# A nanobody interface on a dinitrogenase iron-molybdenum cofactor protein

A glycine, set in a loop and bare of any side chain, marks the site considered here on a dinitrogenase iron-molybdenum cofactor protein. Around it lie a leucine and a phenylalanine from a helix, a methionine from a strand, and several charged residues. The binder was a 112-residue nanobody. Binding was never measured: all structures and outcomes came from a structure prediction model.

Target sequence: MSMKVAIACTLGKVAEHFGYCEKFVIYEIEAGKIKSKEEVKNPGHVPGYLPKFLKEKGVDIVIAGGIGPRAINLLNSFNIKVISRVSGNEKEVIENFLKGELKEMSRSCKE

Starting nanobody sequence: EVQLVESGGGLVQAGGSLRLSCVASGITIKNPLMAWYRQPPGNERDWVATIILDLTTYADSVKGRFTVSRDNAKNTLYLQMNSLEPEDTATYYCWDYKYDIWGQGTLVTVSS

A model of the two together, with the target as the first chain:
């Protein structure tokens, strides 16, 4: 049995907006290892579609810069954990996440 | 110096339960990817279970019988083993993704 982590990406970096990313990079983690990496082009922004699309891909965790509250609610209803306010190179982000070292941006919503 | 120390192994009869502990020292464990493996006598090390954040996955052979949990404040990873079978006899190891380190293992023997 495996876990899948999707990163919303544009130009190799975590996308600032979940719904408008270029693609999702989906890492499959099995037996404590990154077993595979799948890149899936964003199928397009249709209200409510992306959370269902990720659920159908078997995604357990999604990482992005910004995610709107409607999308968060849908993802949570599908038992998909949301990690937001993330930036940086997607390969570094997945490694930092797996190491428990992922840092969130905290400034933009409270200033 | 980073170390993992397993404990809680022992002799138990089939159908019994044990809880294994893996205590980390030299680091603070905060939600990293960690796993339990086991090595049956004369065999290779087999994957048992993985945890990241609060999400857990299990090998088919232990699903429904074993539960992984952790206490970040105590730097401790747990493996609760229920309904033990003789085929569960093995040395159990915890593993940490960040440092790619193993504990020394703790022996579990399940008698029929």
């Amino acid at each position: 049995m495996s876990m899948k982590v999707a990163i919303a990406c544009t130009l190799g970096k975590v996308a600032e907006h979940f719904g408008y990313c270029e693609k999702f990079v989906i890492y499959e983690i099995e037996a404590g290892k990154i077993k595979s990496k799948e890149e899936v082009k964003n199928p397009g922004h249709v209200p409510g579609y992306l959370p269902k699309f990720l659920k159908e891909k078997g995604v357990d965790i999604v990482i992005a810069g910004g995610i709107g509250p409607r999308a968060i609610n849908l993802l949570n209803s599908f038992n998909i954990k949301v990690i937001s306010r993330v930036s940086g190179n997607e390969k570094e982000v997945i490694e930092n996440f797996l190491k428990g070292e992922l840092k969130e941006m905290s400034r933009s919503c409270k200033e | 110096e980073v170390q993992l120390v397993e404990s809680g192994g022992g002799l138990v009869q089939a159908g019994g339960s044990l809880r294994l502990s893996c205590v980390a020292s030299g680091i603070t464990i905060k939600n990293p990817l960690m796993a339990w493996y086991r090595q049956p006598p004369g065999n290779e090390r087999d994957w048992v279970a993985t945890i990241i954040l609060d999400l857990t996955t299990y090998a088919d052979s232990v699903k429904g019988r074993f539960t992984v949990s952790r206490d970040n404040a105590k730097n401790t990873l747990y493996l609760q083993m229920n309904s033990l079978e003789p085929e569960d006899t093995a040395t159990y190891y915890c593993w940490d993704y960040k440092y790619d380190i193993w504990g020394q293992g703790t022996l579990v023997t399940v008698s029929s």

Residues are numbered sequentially along each chain, without an antibody numbering scheme. Each design was made from the best one so far, called the template, and was compared with it. All substitutions were in the binder.

## Around the glycine loop and the helix

The first design carried T50->N in CDR2, where the threonine lay against target M3 and hydrogen-bonded to the backbone of target G32. The predicted grip on the target was thereby greatly loosened. The model could not place the variant reliably, so its contacts were unknown. The longer, more polar asparagine may have been unable to reproduce interactions on which the starting interface depended.

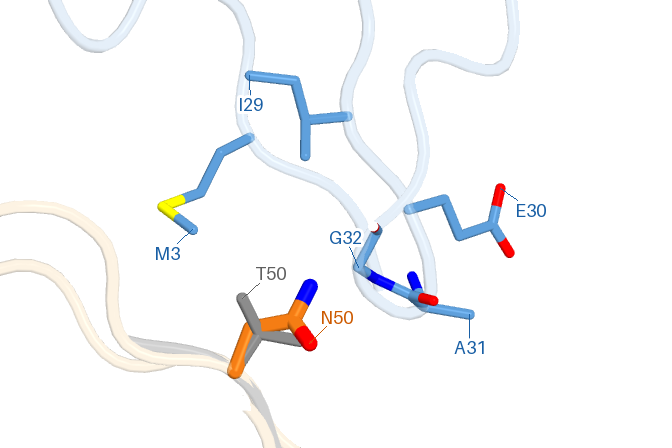
T50->N laid onto the template's pose, with the old side chain in gray, the new one in orange and target M3, A31 and G32 in blue. In every panel, a dashed line is a polar contact in that particular model; the text counts only contacts that most of the models share.

L33->S altered a CDR1 leucine that touched target G32 and L98 and shared a backbone-to-backbone hydrogen bond with L98. Compared with the template, it produced much looser predicted binding, and no dependable pose emerged. Serine retains the backbone groups but offers little nonpolar surface, which this version of the loop may have needed.

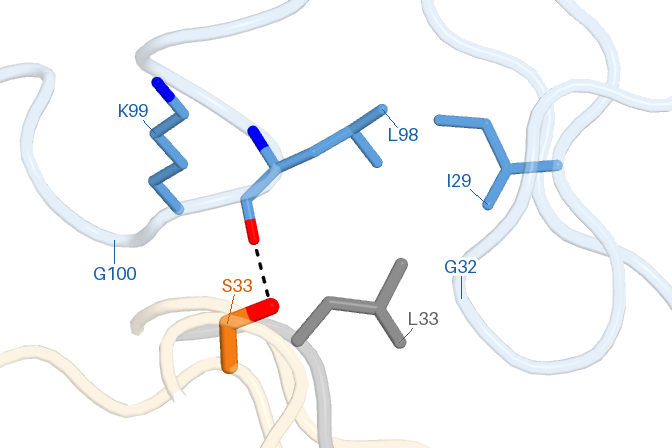
L33->S beside target I29, G32, L98 and K99.

In CDR3, Y97->L replaced a tyrosine that hydrogen-bonded to target E95 and rested on target L98 and K99. The computed verdict on binding was strongly unfavorable, and the complex was left unresolved. Leucine has neither a flat ring to lay along the helix nor a hydroxyl to offer the glutamate, and either loss could have mattered.

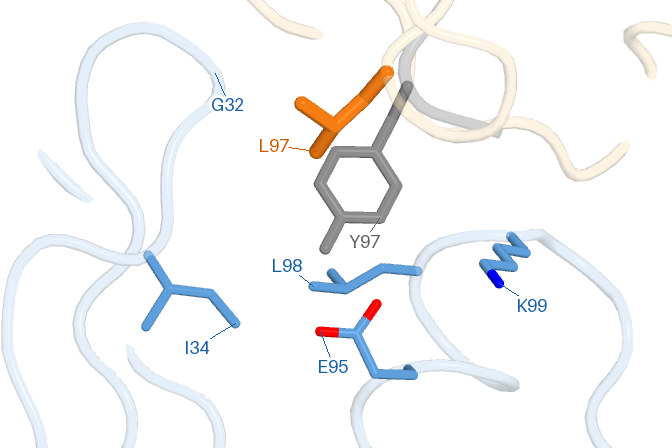
Y97->L overlaid on the template's pose, near target E95, L98 and K99.

L33->S/T50->N changed two residues that met target G32, the leucine also touching target L98 and the threonine target M3. Per the model, binding moved sharply downward, with no trustworthy placement. Neither substitution compensated for the other.

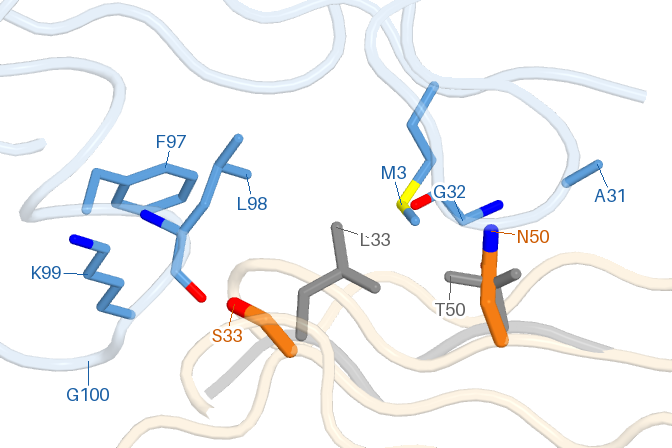
L33->S/T50->N superposed on the template's pose, with target M3, A31, G32 and L98.

L53->K/Y97->H combined a change to the CDR2 leucine that contacted target K81 and F97 with a change to the tyrosine spanning target E95, L98 and K99. This binder was predicted to stick far worse than the template, and its position was uncertain. The new lysine might have been repelled by target K81, and histidine might have been too short to reach target E95, but the two effects could not be separated.

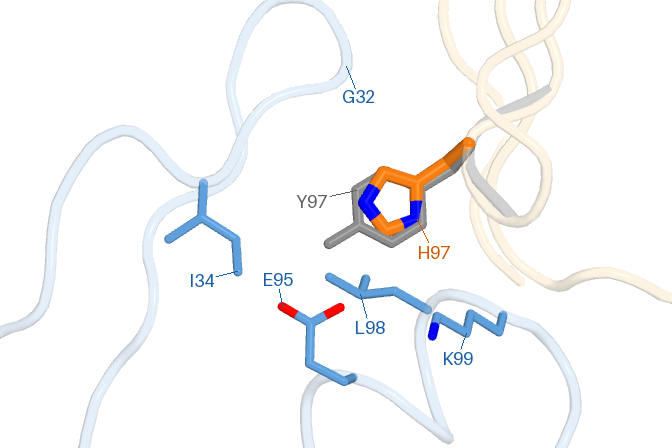
Y97->H laid onto the template's pose, near target E95, L98 and K99.

L33->F put an aromatic ring in place of the leucine adjoining target G32 and L98. The modelled outcome was a large loss of binding, without a credible pose. Hydrophobicity alone was evidently insufficient, and a ring may have been too bulky where the two backbones approached. The starting nanobody remained the template.

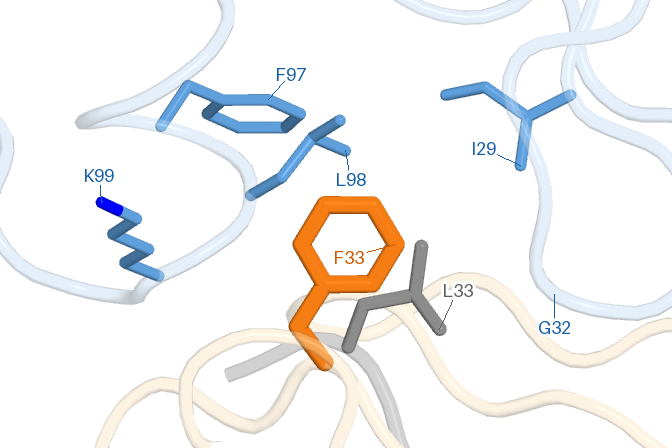
L33->F among target I29, G32, F97 and L98.

## CDR2 and the target's N-terminus

T50->N/T57->R replaced two CDR2 threonines. T50 touched target M3 and the backbone of target G32, while T57 lay against target M1 and M3. The binder's predicted grip was thereby tightened, and this design became the template.

R57 ran along target M1, S2 and M3, hydrogen-bonded to the S2 backbone and formed a salt bridge with target D60. N50 only grazed target M3, A31 and G32. Elsewhere, binder N31 and P32 gained contact with target G100, and binder K63 left target M1. Because T50->N alone had been heavily penalized, the arginine accounted for the recovery, probably by pairing a long aliphatic stem with a charged tip that could reach the aspartate. T57->R was not tried alone, so whether N50 helped or was merely tolerated remained unknown.

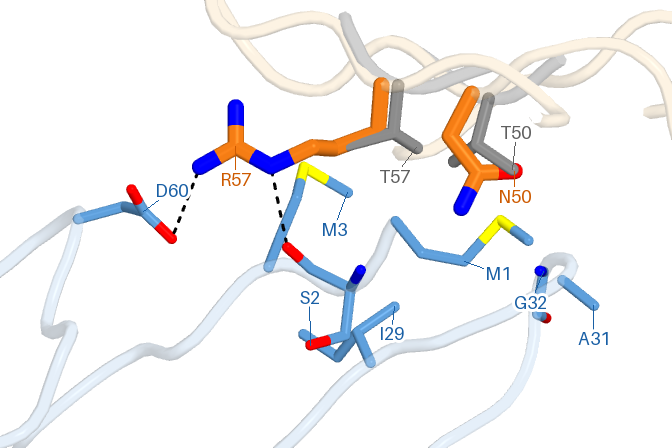
T50->N/T57->R with target M1, S2, M3, G32 and D60.

Nearby, L55->F exchanged a leucine that sat against target M3 and I61. Relative to the new template, it produced far looser computed binding, and the model settled on no reliable arrangement. These strand residues may accommodate an aliphatic side chain more easily than a larger, rigid ring.

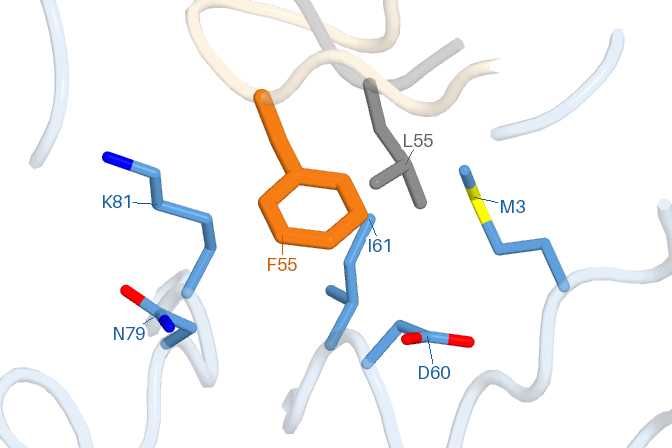
L55->F near target M3, D60, I61 and K81.

## The helix and the loop that follows it

L33->S was next made in the template containing N50 and R57, where the leucine still met target G32 and L98. The predicted verdict was strongly unfavorable, with no well-defined complex. The arginine's added contacts apparently could not offset this change in CDR1.

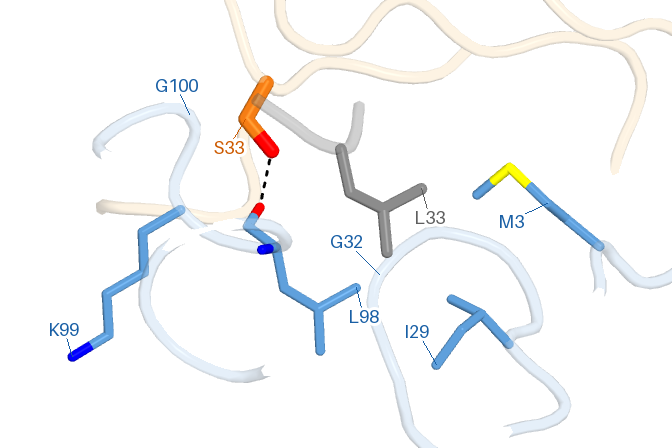
L33->S with target M3, G32, L98 and G100.

Y97->L was also revisited, removing the tyrosine that bonded to target E95 and covered target L98 and K99. Modelled binding moved steeply downward, and the pose was indeterminate. The same result in two templates suggested that the tyrosine made a contribution that CDR2 could not replace.

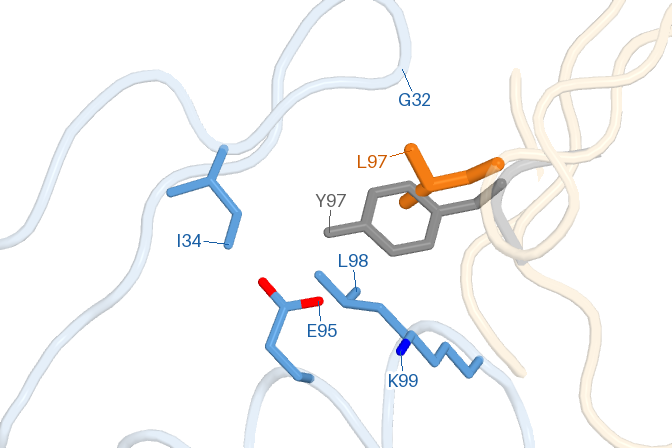
Y97->L superposed on the template's pose, beside target E95, L98 and K99.

K98->R changed the adjacent CDR3 lysine, which touched target K99 and formed a salt bridge with target E101. The resulting binder was expected to stick much worse than the template and could not be positioned with confidence. Since the positive charge was retained, the known contacts did not explain the loss, although the broader guanidinium group may have fitted poorly.

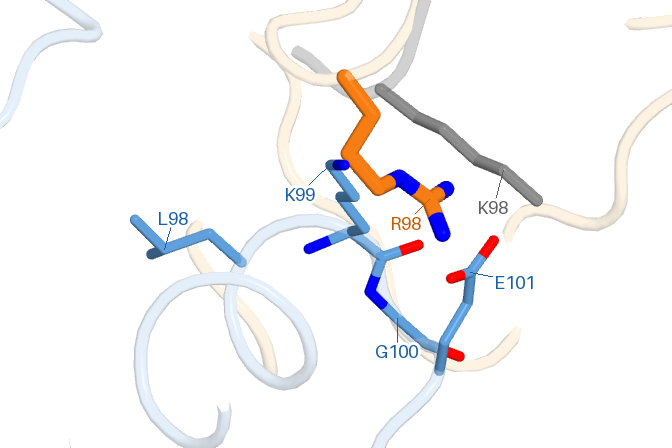
K98->R overlaid on the template's pose, near target K99, G100 and E101.

In CDR1, P32->G removed a proline that leaned on target K99 and G100. The predicted binding outcome was a gain, and the design became the template. The new glycine made only faint contact with target L98, K99 and G100, and binder N31 lost its contact with G100, so added packing was not the explanation. Proline restricts the backbone whereas glycine frees it, and the loop may have settled more comfortably against the target.

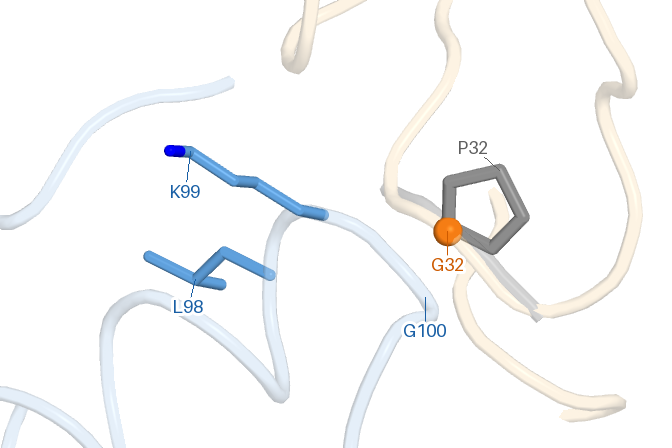
P32->G beside target L98, K99 and G100.

## The nonpolar patch and its margins

L33->I substituted an isomer for the leucine that contacted target G32 and L98 and bonded to the L98 backbone. The modelled grip was thereby greatly loosened, leaving no dependable pose. Isoleucine branches immediately next to the main chain, which may have crowded the backbone hydrogen bond.

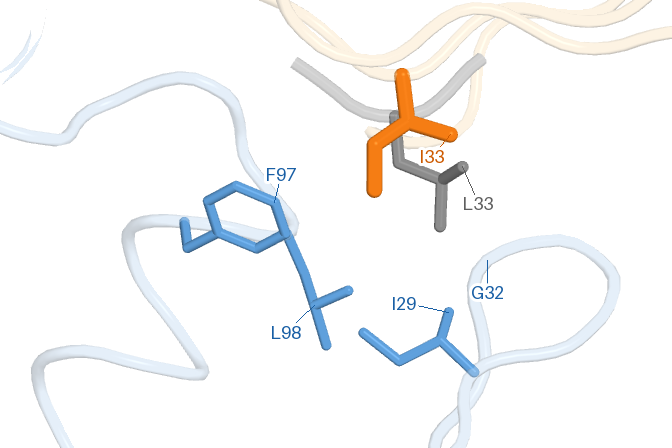
L33->I among target I29, G32, F97 and L98.

Y97->V placed a small, branched residue where the tyrosine reached target E95, L98 and K99. It produced much looser predicted binding than the template, and the binder's placement was unresolved. Like leucine, valine lacked both the ring and the hydrogen-bonding tip that seemed to suit this face of the helix.

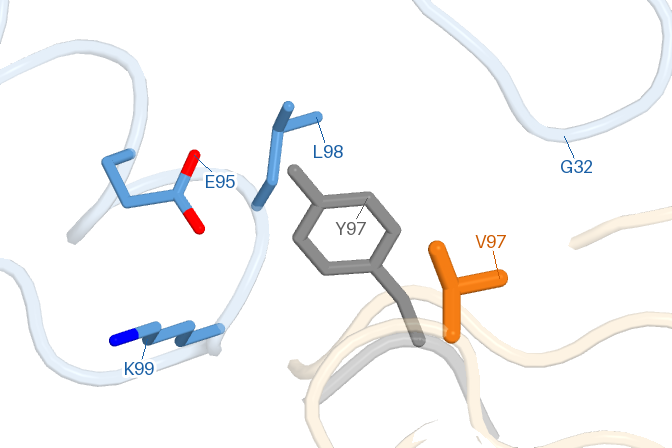
Y97->V laid onto the template's pose, with target E95, L98 and K99.

I52->L altered the CDR2 isoleucine nestled against target M3, F97 and L98. The computed verdict was neutral, and the template kept its isoleucine. Leucine touched the same target residues, while binder L55 picked up a contact with target D60. This patch appeared to accept either branching pattern in a nonpolar side chain of that size.

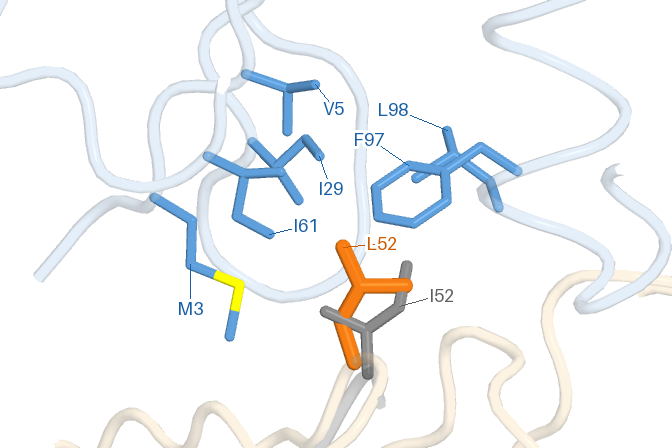
I52->L surrounded by target M3, I29, I61, F97 and L98.

L33->S was then made in the template with glycine at binder position 32, where the leucine still adjoined target G32 and L98. Per the model, binding moved upward, and the substitution was retained.

S33 kept both contacts and the backbone bond to target L98, and added a hydrogen bond to the backbone of target G32. Binder N50 drew closer to target A31 and G32, and binder W95 gained contact with target K33. In exchange, binder Y37 lost its hydrogen bond to the target A31 backbone, and binder I52 left target L98. This design differed from the preceding serine variant only by P32->G, so the predicted benefit depended on that substitution. A more flexible loop plausibly allowed the small polar side chain to reach the target's exposed backbone.

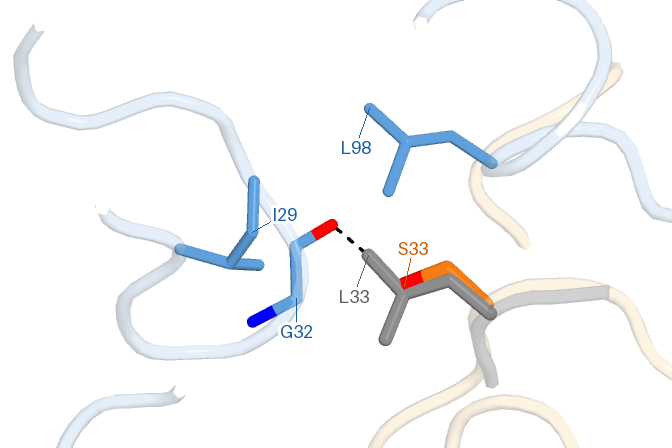
L33->S beside target I29, G32 and L98.

## What the target favors

The best design carried P32->G/L33->S/T50->N/T57->R. It was predicted to bind far better than the starting nanobody, and its interface was modelled with confidence.

Final nanobody sequence: EVQLVESGGGLVQAGGSLRLSCVASGITIKNGSMAWYRQPPGNERDWVANIILDLTRYADSVKGRFTVSRDNAKNTLYLQMNSLEPEDTATYYCWDYKYDIWGQGTLVTVSS

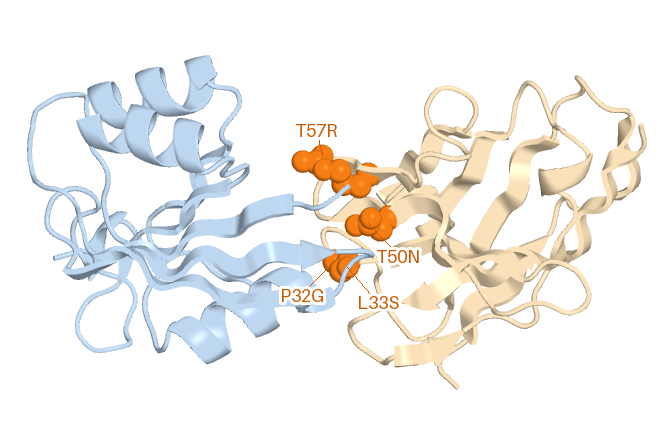
The whole final complex, with the target in pale blue, the binder in pale orange and the side chains that differ from the start as orange spheres.

The predictions favor a close approach to the backbone of target G32 and L98. Serine at binder position 33 served best once glycine had replaced proline at binder position 32, whereas leucine was preferred beside the proline. In CDR2, they favor arginine at position 57 to reach target S2 and D60, isoleucine or leucine at 52 against target M3 and F97, and leucine at 55 against target M3 and I61. In CDR3, they favor tyrosine at 97 for target E95, L98 and K99, and lysine at 98 for target E101. Binder L53 and the salt bridge from binder D54 to target K81 persisted in the final model, but neither was tested alone.

The predictions argue against phenylalanine at binder positions 33 and 55, isoleucine at 33, leucine or valine at 97, arginine at 98, and the pair L53->K/Y97->H. Two residues were favored only in company: N50 was accepted alongside R57, and S33 only after the preceding proline had become glycine.